# Antibody mutations against a DUF6484 domain-containing protein

Target, a DUF6484 domain-containing protein: MKVGDAAEAAVGGGTEETAAGDPPCTLQEVRRSRAAPGPDRSGITVGDLVALKDGGQTPLVRFPGQQGTAAVPARTTVDLHGAHIGRPVVLMFEGGDAARPLVMGVIREGDGWPLERPPGQVEVEADGERLVVSAREQLVLRCGKASITLTRAGKVIIRGEYLLSRSAGVNRIKGGSVQIN

Starting antibody Fv, numbered sequentially along each chain: VH: EVQLVESGPALVKPTQTLTLTCSFSGFSLSNRFRGVSWIRQPPGKALEWLALISHLGYNTYITYSSSLKTRLTISKDTSKSQVVLTMTNMDPVDTATYYCARNRFGIVGVGHAIDLWGRGTLVTVSS VL: QPVLTQPPSASGTPGQRVTISCSGSSSNIGSNSVSWYQQVPGTAPKLLIYGNNNRPSGVPDRFSGSKSATSASLAISGLQSEDEADYYCAAEDRSYGSADVFGGGTKLTVL

Predicted complex (target, then binder):
Amino acid sequence: MKVGDAAEAAVGGGTEETAAGDPPCTLQEVRRSRAAPGPDRSGITVGDLVALKDGGQTPLVRFPGQQGTAAVPARTTVDLHGAHIGRPVVLMFEGGDAARPLVMGVIREGDGWPLERPPGQVEVEADGERLVVSAREQLVLRCGKASITLTRAGKVIIRGEYLLSRSAGVNRIKGGSVQIN
Amino acid sequence: EVQLVESGPALVKPTQTLTLTCSFSGFSLSNRFRGVSWIRQPPGKALEWLALISHLGYNTYITYSSSLKTRLTISKDTSKSQVVLTMTNMDPVDTATYYCARNRFGIVGVGHAIDLWGRGTLVTVSS
Amino acid sequence: QPVLTQPPSASGTPGQRVTISCSGSSSNIGSNSVSWYQQVPGTAPKLLIYGNNNRPSGVPDRFSGSKSATSASLAISGLQSEDEADYYCAAEDRSYGSADVFGGGTKLTVL
């Protein structure tokens, strides 16, 4: 199996596994009479990311043709987090072993390929011990009905169904005027 | 209330195709740790598992009893919260109570089980 | 023919401890966890034990399960008259993919 450019010959199909006669190359002890392992997995499979365990370090996957119904622990080459749970994942199998899935990626869903739009909606700039977030016209932090908006004109607007400002020390509000009610 | 209810014909003639519907409520097949099985029990005899279906976003996962798989088809209708089993070429030996039931899945090496059963529907195969 | 072997019957008197065995093979009990089901005559089965030894909510603690090698056991302590039922063990069988296999059932008589 090789990652190939279009200039290479097509990669041949996976390993053959069939009931087509038993080849004599099976050793005579025929320890092959033991329970057969699961199907040989030499290509890619699209499975489902079911959960993350061990603080997010161990993905649990299901995939077509797996042995049993339980979610199988996998290794991963990509960062996975809670938003990826329930998403289709590209799987390969270490040594073709269906018990050793390897998550190669998360299949992207639909909306908004970033490269089809101008970049730079929000730039994050870290400078050692600080984070700077800036936008040309407006910065909005939103969660449902709650938001904090900064505008180019210098407005800071805080909206929500419920607003609490609490400090252990002084809570200062200063301005040219302060209107309450 | 979490429940499953089987429906279908009480009587089927030999060679006909049986269609059973499992209607469930109080849970969803979109839960990554749930599925629906069909199990049958001939009068006075042991339980026999038939088929399992589950669905996780991208894939639908289906498993059949190996001895009966050429006769079984299981499908789901997510919009109706239903699972349908068809079984072809019915024979009097297929007379049984048919249950639909919910599977709870675990991790490899951790228990999974059938944690909720419907009340069952008796199907008699007779001419 | 059930894949898992259970005694066809068992009995005990109220207050006693009764044990029901379930014998399998390396492809089922030896590789996978065991569940137990109670079936009162005329009713659907009900889950008693999953994951070899875990009780779901609502199952009295006098029911317990264990597994050793390719065998499993259901124990009922403090036997009560309402425990009279059929009892089934089950496990996934590796030879059948993800198929569950059941024991033949044990009819428990309380007397």

All structures were computed, and each effect on binding was inferred from those models rather than measured.

## Heavy-chain L56G

L56G made predicted binding much stronger. In CDR-H2, the leucine had rested against target D48 and R62, whereas glycine only grazed target D48, V50 and G86. The antibody shifted, bringing heavy-chain F105 against target R62 and drawing heavy-chain R32 off target I85. Glycine has no side chain and permits unusual backbone angles, so it may have let the loop settle more comfortably. This mutant became the parent sequence.

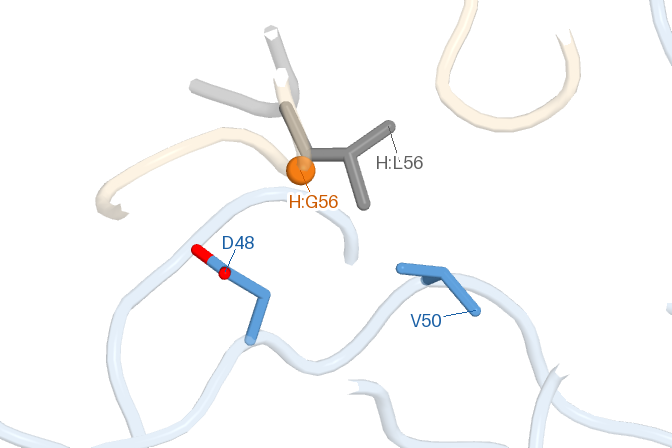
Heavy-chain L56G near target D48 and V50, with the old side chain in gray, the new residue in orange and target residues in blue. Dashes in these pictures mark polar contacts in a single prediction; the discussion ignores those that don't recur across predictions.

## Heavy-chain H55R/G56E/Y58G/T60D

H55R/G56E/Y58G/T60D scored far below the parent sequence, and no reliable complex was predicted. These CDR-H2 mutations removed the Y58 ring, which had lain against target V46 and P88, and introduced acidic residues into a loop facing target D48. Lost packing and charge repulsion were both plausible causes.

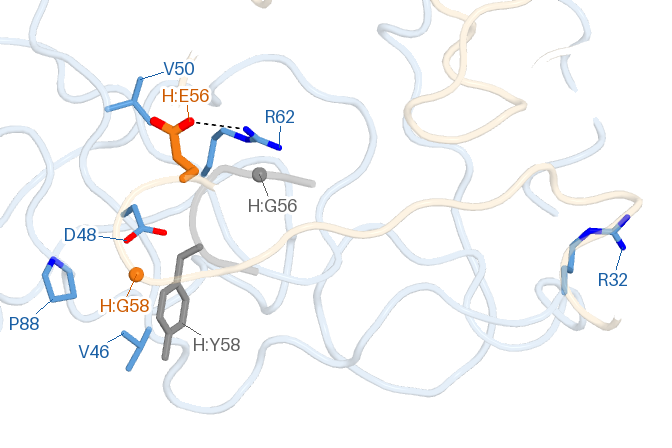
Heavy-chain Y58G and G56E with target V46, D48, V50, R62 and P88.

## Heavy-chain R32Y/Y58R/N59Y/Y61N

Predicted affinity decreased sharply with R32Y/Y58R/N59Y/Y61N, which also lacked a credible binding pose. In the parent sequence, R32 of CDR-H1 hydrogen-bonded to the target V50 backbone, while Y58, N59 and Y61 all hydrogen-bonded to target D48. Such bonds demand precise geometry, and replacing these residues together probably dismantled the network.

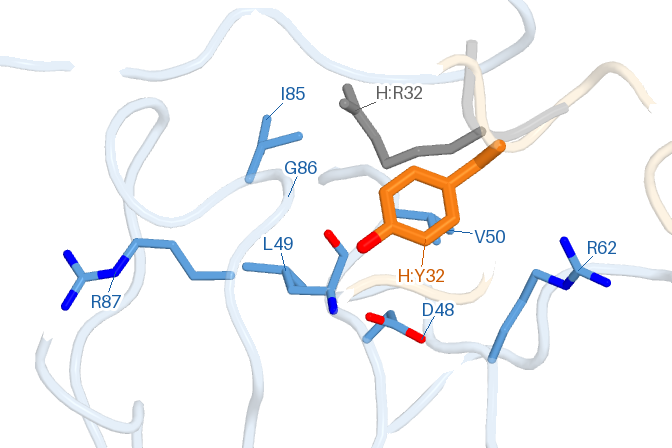
Heavy-chain R32Y, overlaid on the parent pose, near target D48, V50 and G86.

## Light-chain G97N

G97N was predicted to be neutral. This CDR-L3 position went from brushing target R34 to brushing the Q66–G68 loop, and heavy-chain F105 lost its packing against target R62. The asparagine formed no hydrogen bond to the target, consistent with a tolerant position at the interface edge. The parent sequence was retained.

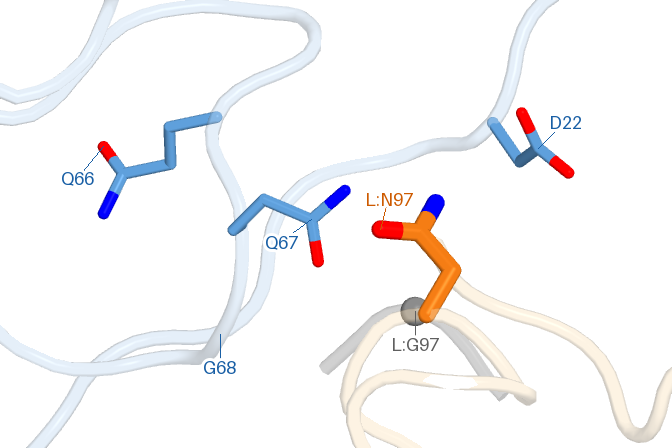
Light-chain G97N beside target Q66, Q67 and G68.

## Heavy-chain N59E

N59E weakened predicted binding. The asparagine side chain had hydrogen-bonded to target D48 and the target V46 backbone. Glutamate lost those bonds, keeping its own backbone bond to D48 and its packing against target P64. An amide can donate hydrogen bonds, whereas a charged carboxylate only accepts them and would tend to repel an aspartate. The position therefore appeared to need a donor.

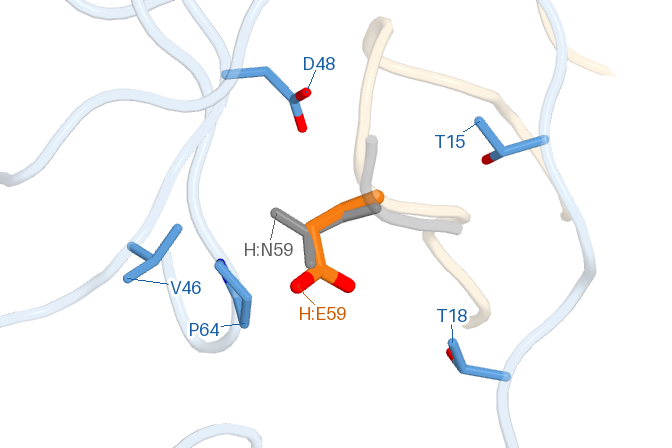
Heavy-chain N59E with target V46, D48 and P64.

## Light-chain S95R

S95R left predicted affinity essentially unchanged. Neither serine nor arginine made a persistent target contact from this CDR-L3 position, so the added charge apparently had nothing to engage. The mutation was not kept at this stage.

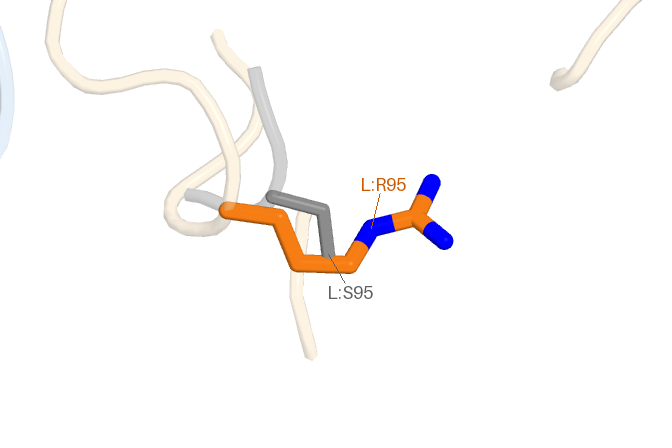
Light-chain S95R, with no target residue near enough to show.

## Heavy-chain G26Y/F27Y/Y61F/I107M

G26Y/F27Y/Y61F/I107M was predicted to be deleterious. Positions 26 and 27 stayed clear of the target, and methionine at 107 in CDR-H3 met target L60 as isoleucine had. Phenylalanine at 61 still lay against target R62, F63 and P64, but lost the hydrogen bonds to D48 and the R62 and F63 backbone. The missing tyrosine hydroxyl was a likely explanation, although Y61F was not tested alone.

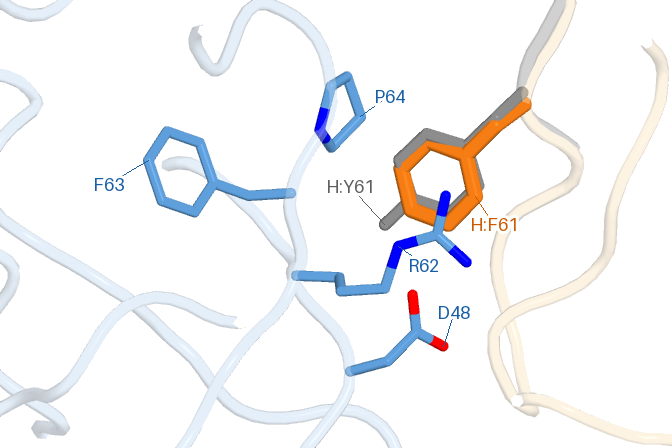
Heavy-chain Y61F with target D48, R62, F63 and P64.

## Heavy-chain F105L with light-chain S95R/G97N

Predicted affinity increased with heavy-chain F105L and light-chain S95R/G97N, and all were carried forward. In CDR-H3, leucine only skimmed target R62 and T69, where phenylalanine had packed. Light-chain R95 remained out of contact, N97 grazed target Q67 and G68, and S98 lost a hydrogen bond to the G68 backbone.

These contacts did not explain the gain. Both light-chain mutations had been neutral individually, but F105L was never tested alone, so its effect could not be separated from that of the combination.

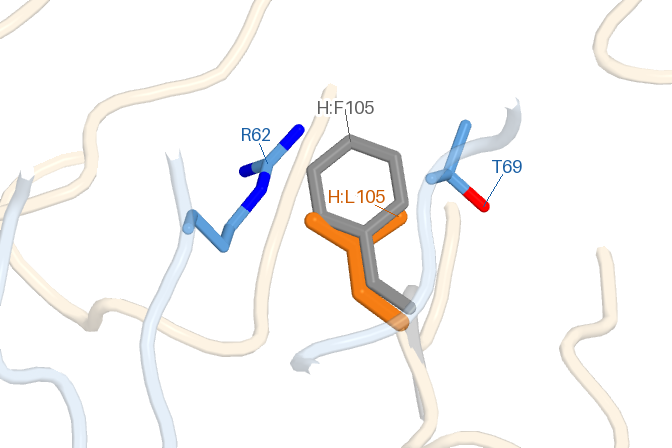
Heavy-chain F105L beside target R62 and T69.

## Heavy-chain H55S/V108E/H112S with light-chain R94L

Heavy-chain H55S/V108E/H112S with light-chain R94L was predicted to be beneficial and became the new parent sequence. Light-chain L94 packed against target Q67 and formed a backbone hydrogen bond to it, where arginine had made only glancing contact. Heavy-chain E108 preserved the backbone pairing with target A71 and the packing against P73, but lost contact with V72. Heavy-chain S55 and S112 lightly touched target R62 and T69, respectively. A closer fit at Q67 may have helped, though no single mutation could be credited.

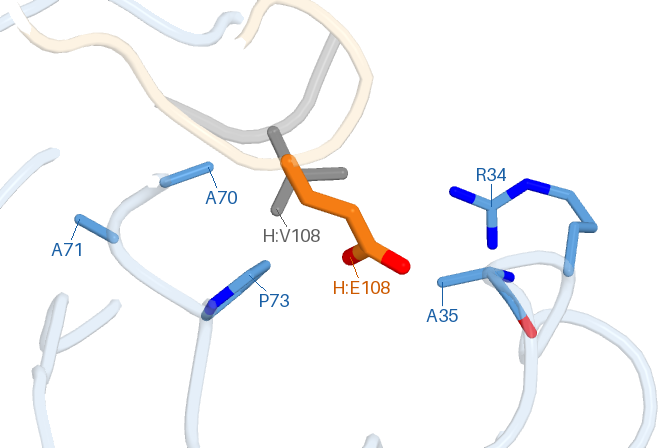
Heavy-chain V108E near target A70, A71 and P73.

## Heavy-chain N31F/Y58A/N59I/S112I

N31F/Y58A/N59I/S112I made predicted binding much weaker. F31 and I112 gained packing against target G86 and T69, respectively, and heavy-chain G57 formed a backbone bond to target D48. However, A58 lost the ring contacts with target V46 and P88, and both positions 58 and 59 lost their hydrogen bonds. Isoleucine at 59 packed against target V46, G47 and P64 but, like glutamate, had no side-chain donor. The added nonpolar contact apparently could not replace this network.

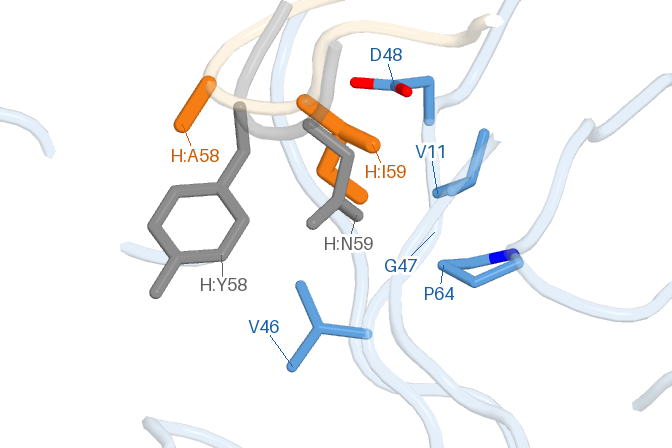
Heavy-chain N59I and Y58A with target V46, G47, D48 and P64.

## Heavy-chain R32F/F33V/G57Y with light-chain E92A

Heavy-chain R32F/F33V/G57Y with light-chain E92A scored far below the parent sequence. F32 lost the hydrogen bond to the target V50 backbone, and the smaller V33 gave up the packing against target V50, A51 and A71. Light-chain A92 lost the glutamate's hydrogen bonds to target T69. Heavy-chain Y57 reached target R87, P88 and E109, but nearby N59 loosened its hold on target D48. The new contacts seemed insufficient to offset losses across both chains.

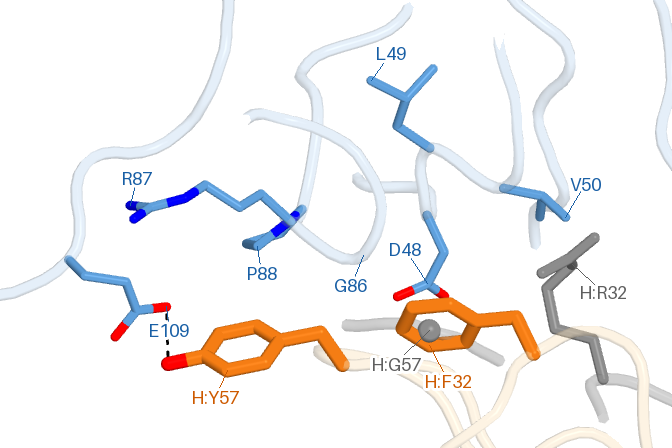
Heavy-chain R32F and G57Y with target D48, V50, G86, R87, P88 and E109.

## Heavy-chain S54T/S55R/Y58N/Y61A

S54T/S55R/Y58N/Y61A was predicted to be strongly deleterious, with no dependable pose. Both CDR-H2 tyrosines were removed, and S54, which had hydrogen-bonded to target R62, was altered. Arginine at 55 might also have repelled R62, although the lost rings could have been damaging enough.

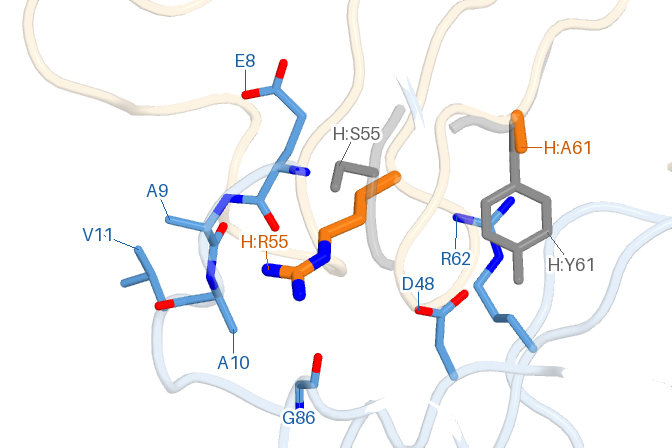
Heavy-chain Y61A and S55R, overlaid on the parent pose, near target D48 and R62.

## Heavy-chain I107V/E108D with light-chain S31R/D100K

Predicted affinity decreased with heavy-chain I107V/E108D and light-chain S31R/D100K. Neither light-chain position engaged the target, and heavy-chain V107 remained a marginal contact near target L60. Heavy-chain D108 formed a salt bridge with target K53 but lost the backbone pairing with A71 and the packing against P73. That exchange may have been unfavorable, since exposed salt bridges often contribute little.

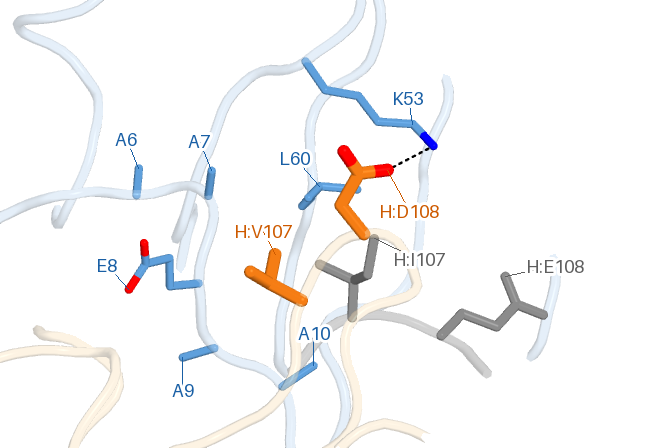
Heavy-chain I107V and E108D with target K53 and L60.

## Heavy-chain R32M/Y58F/Y61M/G106L

R32M/Y58F/Y61M/G106L greatly reduced predicted affinity. F58 preserved the tyrosine's contacts, suggesting that the ring mattered more than the hydroxyl there. M32 and M61 still packed against the target but lost their predecessors' hydrogen bonds. In CDR-H3, both L106 and the unmutated E108 lost their backbone pairing with target A71, perhaps because the loop could not adopt the same shape without glycine.

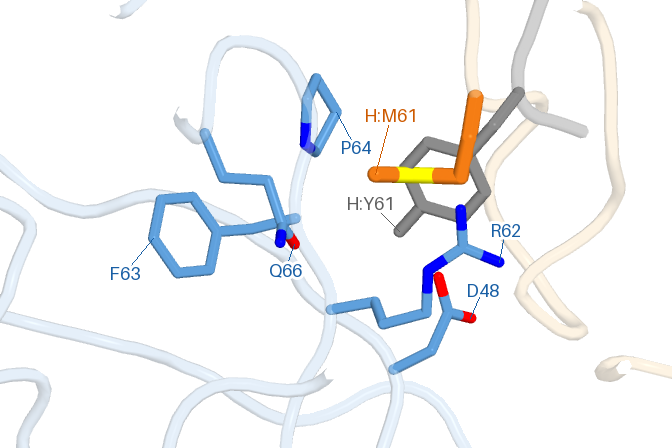
Heavy-chain Y61M with target D48, R62, F63, P64 and Q66.

## Heavy-chain G56L/E108K with light-chain E92Q

Predicted binding was far weaker with heavy-chain G56L/E108K and light-chain E92Q, and the pose could not be modelled reliably. G56L undid a mutation that had been favorable on its own, making it a likely contributor. E108K reversed a charge beside target A71 and P73, while E92Q neutralized the group bonded to target T69. Their separate effects remained unknown.

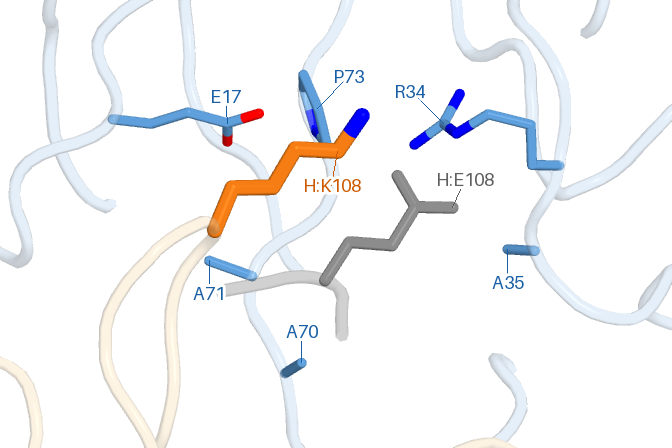
Heavy-chain E108K, overlaid on the parent pose, near target R34, A71 and P73.

## Heavy-chain N31L/R32L/S54Y/Y61D

N31L/R32L/S54Y/Y61D scored far below the parent sequence and yielded no trustworthy complex. N31 had made no lasting contact, but R32 had bonded to the target V50 backbone and S54 to target R62. Leucine has no side-chain donor, tyrosine may have crowded position 54, and aspartate at 61 would have replaced a well-packed ring with a negative charge near target D48.

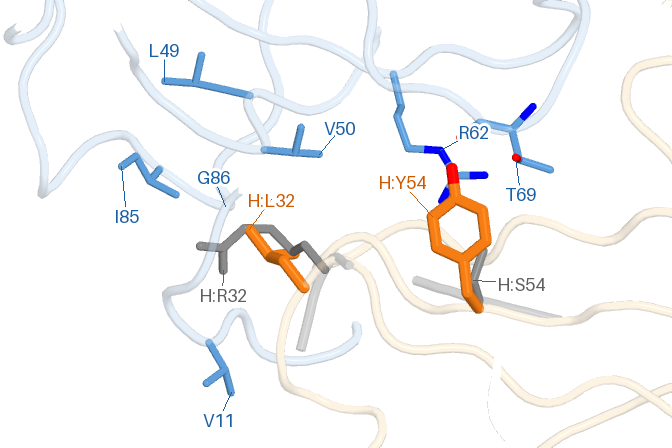
Heavy-chain R32L and S54Y, overlaid on the parent pose, near target V50, R62 and G86.

## The resulting antibody

The best design combined heavy-chain H55S/L56G/F105L/V108E/H112S with light-chain R94L/S95R/G97N. Its interface was modelled with confidence, and its predicted binding was much stronger than that of the starting antibody.

Final sequence: VH: EVQLVESGPALVKPTQTLTLTCSFSGFSLSNRFRGVSWIRQPPGKALEWLALISSGGYNTYITYSSSLKTRLTISKDTSKSQVVLTMTNMDPVDTATYYCARNRLGIEGVGSAIDLWGRGTLVTVSS VL: QPVLTQPPSASGTPGQRVTISCSGSSSNIGSNSVSWYQQVPGTAPKLLIYGNNNRPSGVPDRFSGSKSATSASLAISGLQSEDEADYYCAAEDLRYNSADVFGGGTKLTVL

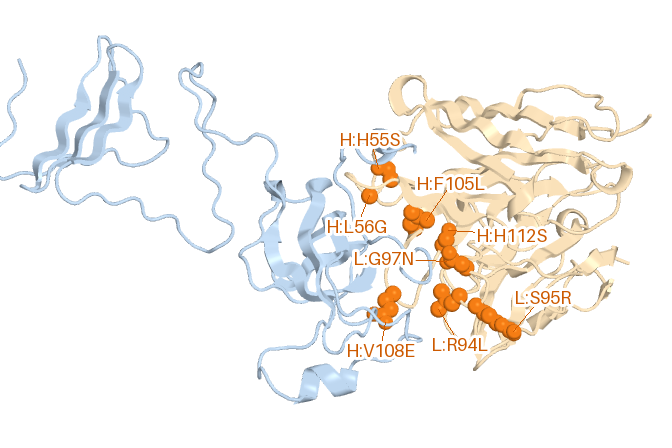
The final complex, with the target in pale blue, the antibody in pale orange and mutated side chains as orange spheres.

## What the predictions favored

The modelled interface centered on target V46–V50 and R62–P64. There the predictions favored an aromatic ring at heavy-chain 58, a hydrogen-bonding asparagine at 59, a tyrosine with its hydroxyl at 61, and glycine rather than leucine at 56. Heavy-chain R32 supplied a donor to the target V50 backbone, F33 a large nonpolar surface, and S54 a small polar partner for target R62.

Along target Q67–P73, the favored designs kept heavy-chain G106 and position 108, as valine or glutamate, paired with the A71 backbone. Light-chain E92 accepted hydrogen bonding from target T69, and L94 rested against Q67. Light-chain positions 95 and 97 tolerated the substitutions tried.

The predictions disfavored acidic residues near target D48, loss of the CDR-H2 rings, and trading hydrogen bonds for nonpolar bulk. Most of these preferences were inferred from combined mutations, with the most direct evidence supporting glycine at heavy-chain 56 and asparagine at 59.